User: The target is a Thiaminase-2/PQQC domain-containing protein from Myxococcota, possibly just one domain of it.

Target sequence: MKRVLDHIEKKKQELSRSSFLSFIEDSTIEARERFAFVPCLAPFAMAFMDLNKYVIRDDVSEDPVQQMINIHSREEDEHWRMYVKDLRTLNMNTTMDLASVLRMLWGKHCRRTRMLAYELTRLVTRHPDPRIRFLIVEAVEGTADVAFDAFCKAAEDFEAQTGKKLHYFGKTHDMMEANHTITSDAVEEMMTRYELTEEQLAEALDAVDEVYTLFQGMFDELLEYALWTGNFHRDMSGMGKWAEISWPTATM

Starting minibinder: SEIKELLEELKEYLKQVKAVKHTFIFVKDMEDDELDSELAESLYEKVAVRLKFTKGLTENEKEIMRKALEVLEKLIELVEKREEEQRKRN

Predicted starting complex, target first:
Amino acid sequence: MKRVLDHIEKKKQELSRSSFLSFIEDSTIEARERFAFVPCLAPFAMAFMDLNKYVIRDDVSEDPVQQMINIHSREEDEHWRMYVKDLRTLNMNTTMDLASVLRMLWGKHCRRTRMLAYELTRLVTRHPDPRIRFLIVEAVEGTADVAFDAFCKAAEDFEAQTGKKLHYFGKTHDMMEANHTITSDAVEEMMTRYELTEEQLAEALDAVDEVYTLFQGMFDELLEYALWTGNFHRDMSGMGKWAEISWPTATM
Amino acid sequence: SEIKELLEELKEYLKQVKAVKHTFIFVKDMEDDELDSELAESLYEKVAVRLKFTKGLTENEKEIMRKALEVLEKLIELVEKREEEQRKRN
């Protein structure tokens, strides 16, 4: 257990240095523009409830580890409601017709983000052992920790500039992440009661690597979307060093 | 409105118990018109599983959580009635 948790911490540190999070944390960019990625996040932000409810959760299980996972999974059931609320606050609840929204979300610019929930579903179902599943959940929570820390900083700037409070991207969600209980007495008990076999250790480390590969892919796409000049609503002159990134379709 | 009063009562109970702080943080800035029956039932389940499975709860904490569940039962009923009235108008 401890070796995998230490590996998760290493992967978190690598993810925290991503170009996407550097963009989010760049206070020289207008706070509203640092949230230009938000529409692209919709497929994952909305699907995460289904991942928790229908893939990760197993309420008929008598396994104590799975019962801890079930309790934790319920803390994620309503987060999509905050995401929808923030779309309204960010004035991204557009008047685009449904077909245009679907073309955007099922288009090339959101593909990696859209596929993330499916890839995580495949990963979780491939690892039926609750101890490995627990470590996959911890890995995913680690990505949320680094992401929402960065989002919360940008949301503070947004609130200072507009007077408007964000919930999914702001302090509300960041405080909820800080109060998850799966990393409390339950994790400590798991570490003391269960030693992974060498096979289980290799399986868990590979699964953790896959989680972080998938999330880095989403972060890359969210940055590409935010900087995509085909998103006609942005003034690139305020982007500083980020405006110098060449995009093959930027002028078209 | 009665839903608004019960929601504020719920927030006050949840605030007092660390085991449901995650739920309190979610609802603390919620308005009564944001509450639907599906959400009210989900909040009930969140509190109920914590009451059942959290080790080391004091008797006072357990009593507060039971009161929160009673408020949530009333909220579910009232929100369902509000939703039924809206269907009749359509």
């Amino acid at each position: 257990m401890k070796r995998v948790l230490d590996h998760i911490e290493k992967k978190k540190q690598e993810l925290s240095r991503s170009s996407f999070l550097s963009f989010i944390e760049d206070s020289t960019i207008e706070a509203r523009e640092r949230f230009a990625f938000v529409p692209c996040l919709a497929p994952f932000a909305m699907a995460f409830m289904d991942l928790n409810k229908y893939v990760i959760r197993d309420d008929v299980s008598e396994d104590p580890v799975q019962q801890m996972i079930n309790i934790h999974s319920r803390e994620e059931d309503e987060h999509w409601r905050m995401y929808v609320k923030d779309l309204r606050t960010l004035n991204m609840n557009t008047t685009m017709d449904l077909a245009s929204v679907l073309r955007m979300l099922w288009g090339k610019h959101c593909r990696r983000t859209r596929m993330l929930a499916y890839e995580l579903t495949r990963l979780v179902t491939r690892h039926p052992d609750p101890r490995i599943r627990f470590l996959i959940v911890e890995a995913v929570e680690g990505t949320a920790d680094v992401a929402f820390d960065a989002f919360c900083k940008a949301a503070e700037d947004f609130e200072a500039q507009t007077g408007k409070k964000l919930h999914y991207f702001g302090k509300t969600h960041d405080m909820m992440e800080a109060n998850h209980t799966i990393t409390s007495d339950a994790v400590e008990e798991m570490m003391t009661r269960y030693e992974l076999t060498e096979e289980q250790l290799a399986e868990a480390l590979d699964a953790v690597d896959e989680v972080y590969t998938l999330f880095q892919g989403m972060f890359d796409e969210l940055l590409e979307y935010a900087l995509w000049t085909g998103n006609f609503h942005r003034d690139m002159s305020g982007m500083g060093k980020w405006a110098e990134i060449s995009w093959p379709t930027a002028t078209m | 409105s009665e839903i608004k009063e019960l929601l504020e009562e719920l927030k006050e109970y949840l605030k007092q118990v660390k085991a449901v702080k995650h739920t309190f943080i979610f609802v603390k800035d919620m308005e009564d018109d944001e509450l639907d029956s599906e959400l009210a039932e989900s909040l009930y389940e969140k509190v109920a599983v914590r009451l059942k499975f959290t080790k080391g709860l004091t008797e006072n904490e357990k009593e507060i959580m039971r009161k929160a569940l009673e408020v949530l039962e009333k909220l579910i009923e009232l929100v369902e009635k509000r939703e039924e009235e809206q269907r009749k108008r359509n």

How does the binder sit?

Model: All structures and outcomes here are computed, not measured. Binder helix 2 lies against the target's Met82, Met175 and Met176, while helix 3 runs along its Ile71, Arg74, Glu75 and Glu78. Between them, the binder's Glu34 and Asp36 form salt bridges with target Lys85 and Arg81. Each trial alters the baseline, the best binder so far.

User: Binder His22 packs against target Glu75, Met176 and His180; Arg50 touches Ile71 and pairs with Glu75. Indicate whether p.His22Asn with p.Arg50Tyr raises, lowers or preserves binding.

Model: Raises it, as predicted, making this the baseline. Asn22 hydrogen-bonds to target Glu75, Asn179 and the Met176 backbone. Tyr50 keeps Ile71 and hydrogen-bonds to Glu75. The compact amide may suit this polar spot, though neither change is isolated.

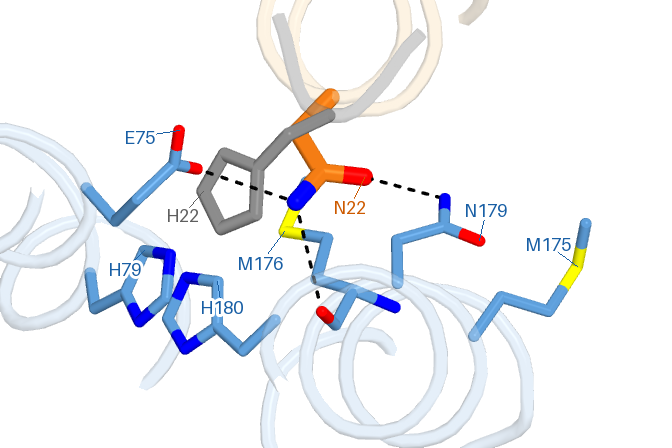
p.His22Asn near target Glu75, Met176 and Asn179, with the old side chain gray, the new orange and target residues blue. Dashes in these pictures mark polar contacts in a single prediction; some don't hold up in repeat predictions, and the text doesn't count them.

User: Binder Asp36 pairs with target Arg81, and Tyr50 contacts Ile71 and Glu75. Are p.Asp36Asn and p.Tyr50Arg likely to be harmful?

Model: Yes, predicted binding is far worse, with no reliable placement of the binder. Since the starting design accommodates Arg50, suspicion falls on losing the negative charge facing target Arg81.

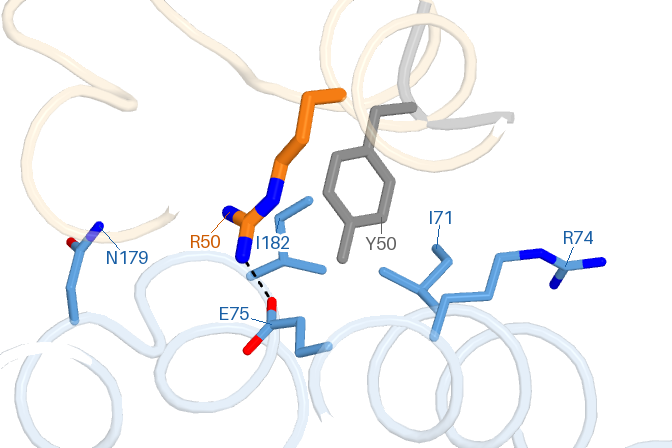
p.Tyr50Arg near target Ile71, Arg74 and Glu75.

User: Binder Asp29 pairs with target Lys165, and Phe53 rests on Ile71. Would p.Asp29Asn and p.Phe53Tyr be worth keeping?

Model: Not especially; predicted binding barely changes, so the baseline stays. Asn29 trades the salt bridge for packing against target His167 and Thr172, and Tyr53 still covers Ile71. That bridge seems dispensable.

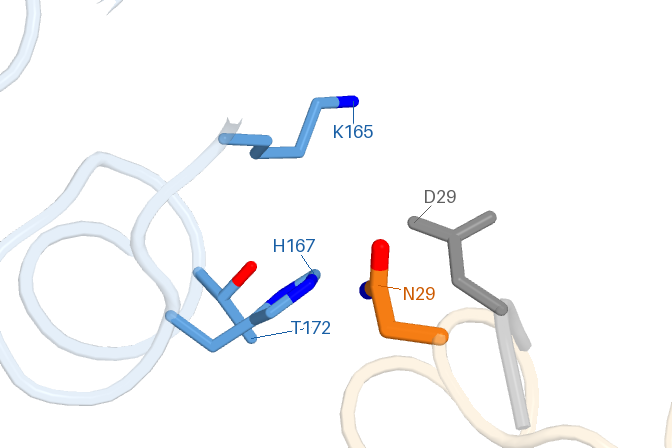
p.Asp29Asn with target Lys165, His167 and Thr172.

User: Binder Asn22 has its hydrogen bonds, Leu43 touches target Glu78, and Lys46 engages Glu78 and the Arg74 backbone. What do p.Asn22Phe, p.Leu43Ala and p.Lys46Phe do to binding?

Model: They lower it sharply in the prediction, leaving the pose uncertain. Phenylalanine side chains cannot replace those hydrogen bonds and alanine offers less packing, so any of the changes could contribute.

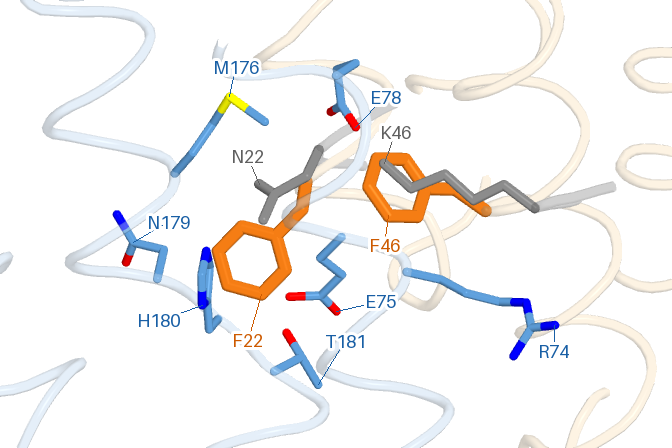
p.Asn22Phe and p.Lys46Phe near target Arg74, Glu75, Glu78 and Asn179.

User: Binder Phe26 packs on target Glu78, Arg81, Met82 and Met176; Tyr50 meets Ile71 and Glu75. Are p.Phe26Ile and p.Tyr50Leu likely to hurt?

Model: Yes, modelled binding is worse. Ile26 loses target Arg81 and Met82, while Leu50 only grazes Ile71 and cannot hydrogen-bond to Glu75. Both shorter reach and lost polarity may matter.

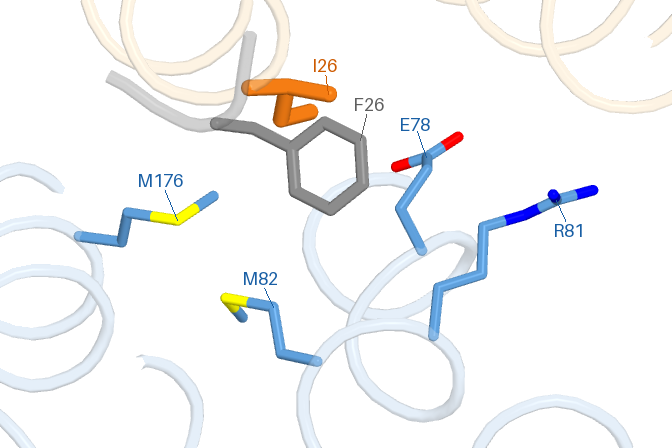
p.Phe26Ile among target Glu78, Arg81, Met82 and Met176.

User: Binder Asn22 bonds to target Glu75, Met176 and Asn179, Glu38 pairs with Arg81, and Phe53 touches Ile71. Would p.Asn22His, p.Glu38Lys and p.Phe53Met be worth adopting?

Model: No, predicted binding declines. His22 packs without the hydrogen bonds, Lys38 hardly reaches target Arg81, and Met53 keeps Ile71. The lost bonds and reversed charge are plausible causes.

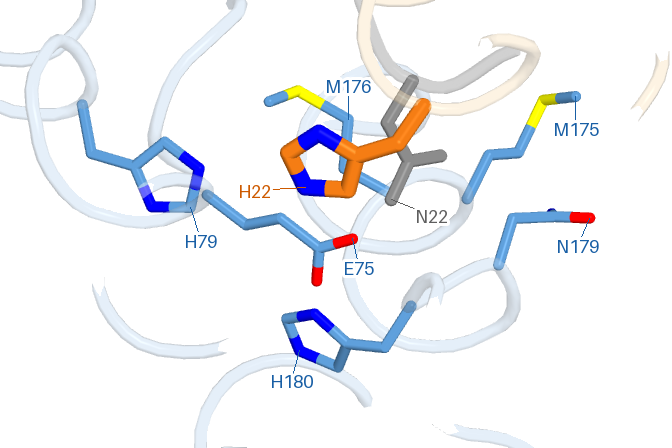
p.Asn22His near target Glu75, Met176 and Asn179.

User: Binder Lys21 leans on target Asn179, Asn22 bonds beside it, and Phe53 covers Ile71. Do p.Lys21Ser, p.Asn22Leu and p.Phe53Trp raise, lower or preserve binding?

Model: They lower predicted binding greatly, and the binder shifts. Leu22 now meets target His79, Met82, Lys171 and Met175, Ser21 brushes Glu75, and Trp53 finds no stable partner. Losing Asn22's bonds may release the original pose.

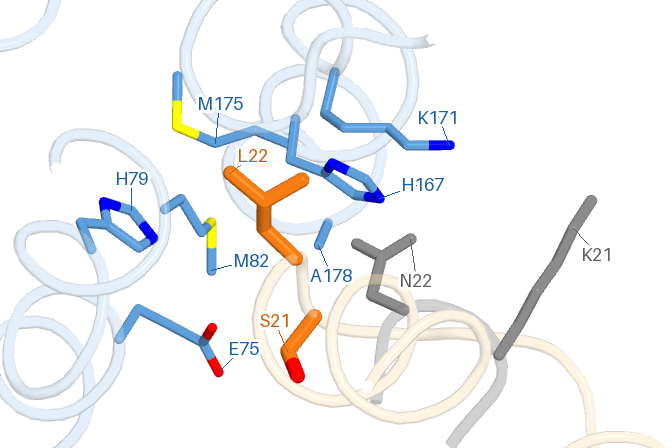
p.Asn22Leu and p.Lys21Ser near target Glu75, His79, Met82 and Met175, with the old binder laid onto the new pose.

User: Binder Asp29 pairs with target Lys165, Lys46 engages Glu78 and the Arg74 backbone, and Tyr50 contacts Ile71 and Glu75. Are p.Asp29Val, p.Lys46Gln and p.Tyr50Arg likely to be harmful?

Model: No, they are predicted to help and become the baseline. Val29 packs on target His167 and Thr172, its backbone bonding to Lys85. Gln46 keeps the Arg74 backbone bond and packs on that residue, perhaps more comfortably without a positive charge. Arg50 regains the Glu75 salt bridge. The credit cannot be divided.

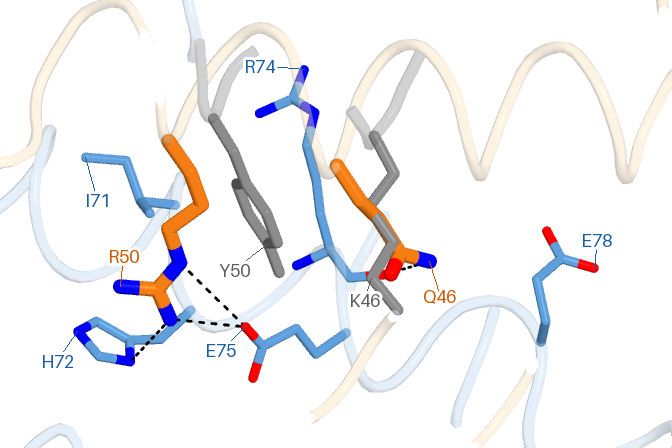
p.Tyr50Arg and p.Lys46Gln with target Ile71, Arg74, Glu75 and Glu78.

User: Binder Leu7 has no lasting target contact, and Phe26 packs on Glu78, Met82 and Met176. Would p.Leu7Phe and p.Phe26Leu be worth keeping?

Model: Yes, computed binding improves, so both carry forward. Leu26 holds the same partners, while binder Val29 gains target Met82 and binder Met30 gains Arg81. Leucine may let its neighbors settle closer, though Phe7, still off the interface, could act indirectly.

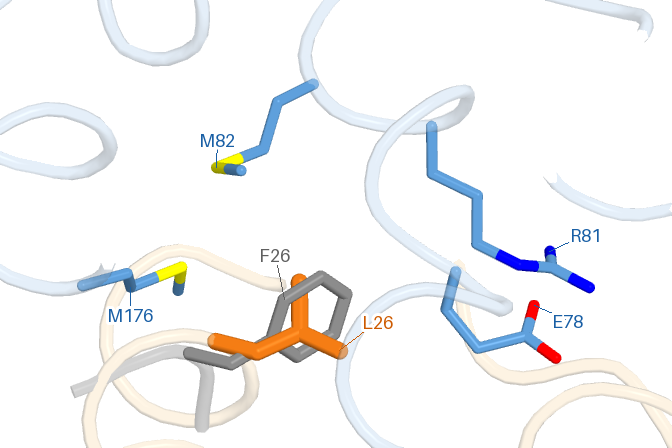
p.Phe26Leu among target Glu78, Arg81, Met82 and Met176.

User: Binder Arg66 and Lys88, in helix 4, make no steady target contact. How do p.Arg66Asn and p.Lys88Arg affect binding?

Model: They roughly preserve predicted binding, and the baseline stands. Neither replacement engages the target, which probably explains it.

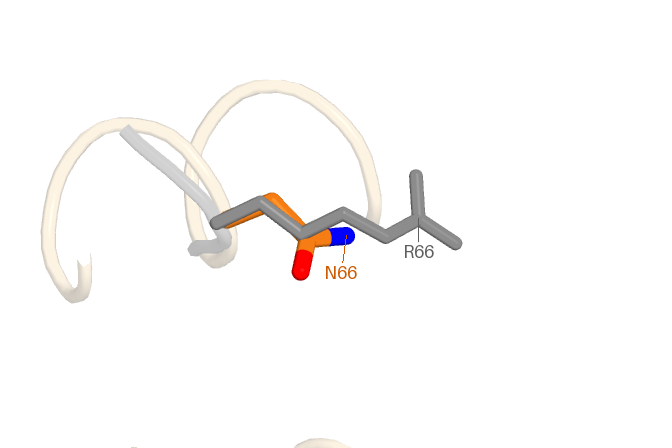
p.Arg66Asn, with no target residue close enough to draw.

User: Binder Phe24, Asn60 and Glu83 also lack consistent target contacts. Are p.Phe24Tyr, p.Asn60Glu and p.Glu83Asp likely to hurt?

Model: No, they are predicted to be about neutral and are not kept. All remain off the interface. Binder Asn22 loses its bond to target Glu75 without evident cost.

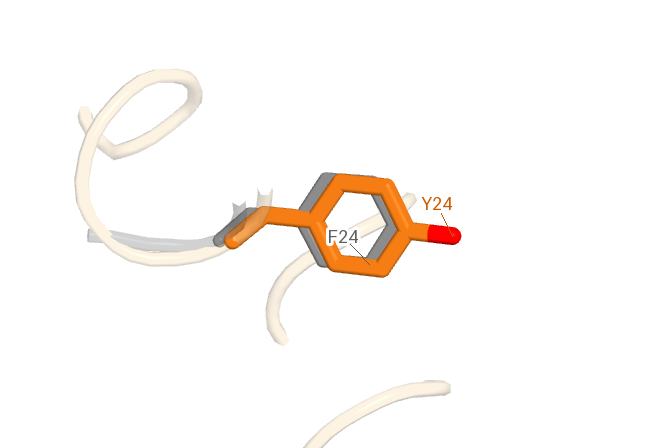
p.Phe24Tyr, with no target residue near enough to show.

User: Baseline Asn22 bonds to target Glu75, Met176 and Asn179, and Val29 packs on Met82, His167 and Thr172. Would p.Asn22Ile and p.Val29Lys be worth adopting?

Model: No, predicted binding falls steeply, with no dependable pose. Isoleucine lacks the amide's bonding groups, and lysine brings positive charge near target Lys85 and Lys165. Either could be responsible.

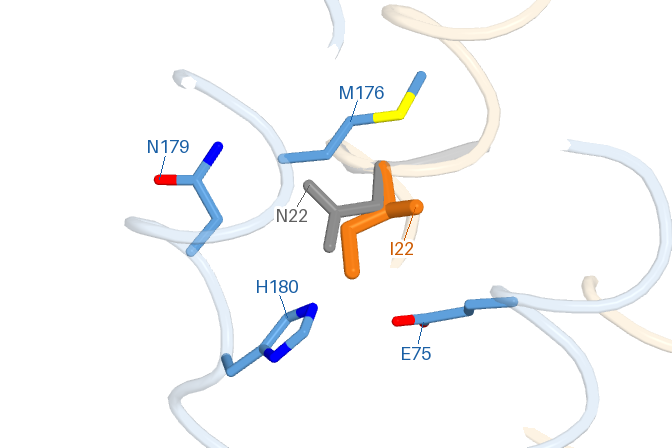
p.Asn22Ile near target Glu75, Met176 and Asn179, with the variant laid onto the earlier design's pose.

User: Binder Asn22 has those same bonds, and Leu26 touches target Glu78, Met82 and Met176. Do p.Asn22Trp and p.Leu26Ala raise, lower or preserve binding?

Model: They lower it substantially in the model. Trp22 packs on target Glu75, Met176, Asn179 and His180 without hydrogen bonds, and Ala26 scarcely reaches Met176. Bulk at one position apparently cannot replace the lost bonds and hydrophobic filling.

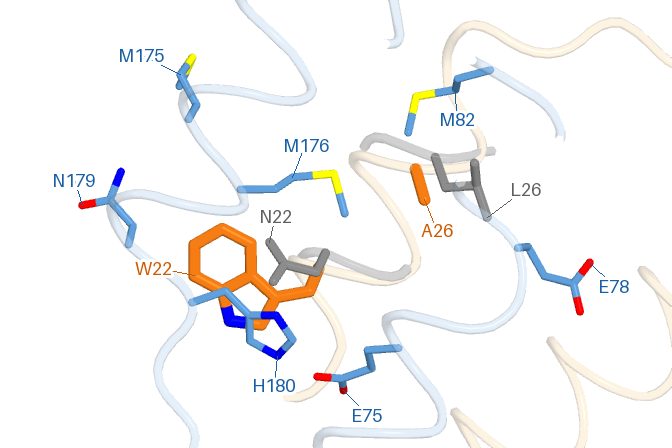
p.Asn22Trp and p.Leu26Ala near target Glu75, Met82, Met176 and Asn179.

User: Binder Asp36 pairs with target Arg81, Glu38 skims Glu78 and Arg81, and Val49 packs on Ile71 and Arg74. Are p.Asp36Ser, p.Glu38Arg and p.Val49Ile likely to be harmful?

Model: Yes, they are predicted to be very harmful. Ser36 loses the salt bridge, Arg38 has no steady contact, and Ile49 keeps valine's partners. Removing negative charge around target Arg81 is the likelier cause.

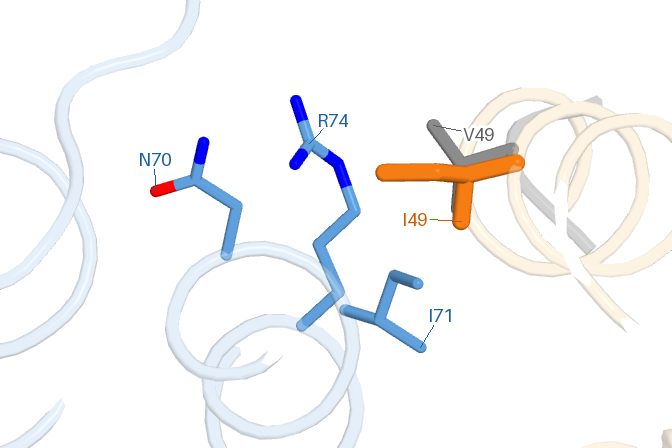
p.Val49Ile beside target Asn70, Ile71 and Arg74.

User: Binder Lys21 rests on target Asn179, Glu38 lightly touches Glu78 and Arg81, and Leu39 packs on both. Would p.Lys21Arg, p.Glu38Lys and p.Leu39His be worth keeping?

Model: No, predicted binding declines sharply. His39 keeps its partners and adds a hydrogen bond to target Arg81, but Arg21 and Lys38 make only glancing contact. Binder Val29 and Met30 lose target Met82 and Arg81. Repulsion between Lys38 and Arg81 may contribute.

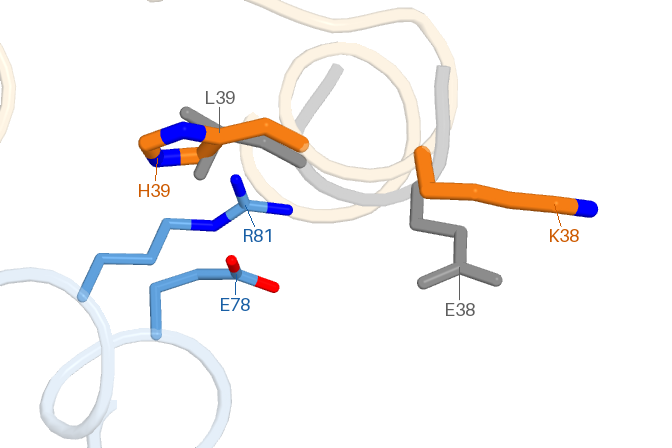
p.Leu39His and p.Glu38Lys with target Glu78 and Arg81.

User: Which design is best overall?

Model: The one carrying p.Leu7Phe, p.His22Asn, p.Phe26Leu, p.Asp29Val and p.Lys46Gln. It is predicted to bind far better than the start, with a confidently modelled interface.

Final sequence: SEIKELFEELKEYLKQVKAVKNTFILVKVMEDDELDSELAESLYEQVAVRLKFTKGLTENEKEIMRKALEVLEKLIELVEKREEEQRKRN

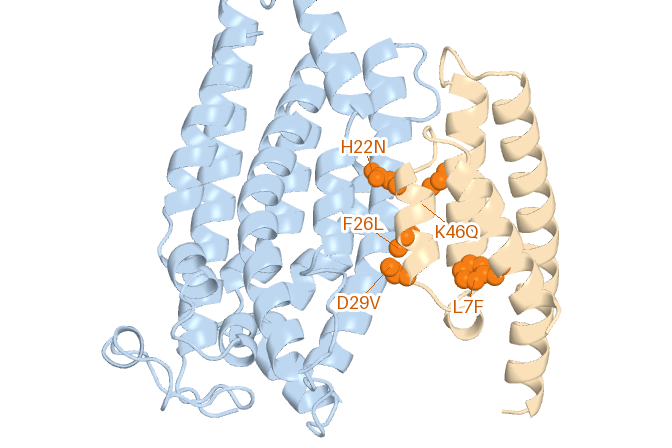
The final complex, with the target pale blue, the binder pale orange and side chains that differ from the start as orange spheres.

User: What does this target want from a binder?

Model: On binder helix 2, the predictions favor a small amide, Asn22, bonding to target Glu75, Met176 and Asn179. Beside it, hydrophobic Ile25, Leu26 and Val29 cover the target's Met82, Met175 and Met176. In the loop, acidic Glu34 and Asp36 meet target Lys85 and Arg81.

On helix 3, they favor Leu39 and Ser42 against target Glu78, Gln46 bonding to the Arg74 backbone, and Val49 and Phe53 over Ile71. Position 50 suits a long side chain with a polar tip for target Glu75, such as arginine or tyrosine.

They disfavor hydrophobic or bulky replacements for binder Asn22, alanine or isoleucine at 26, losing the acid at 36, and positive charge at 38. Each was tried only alongside other changes, so these cautions remain inferences.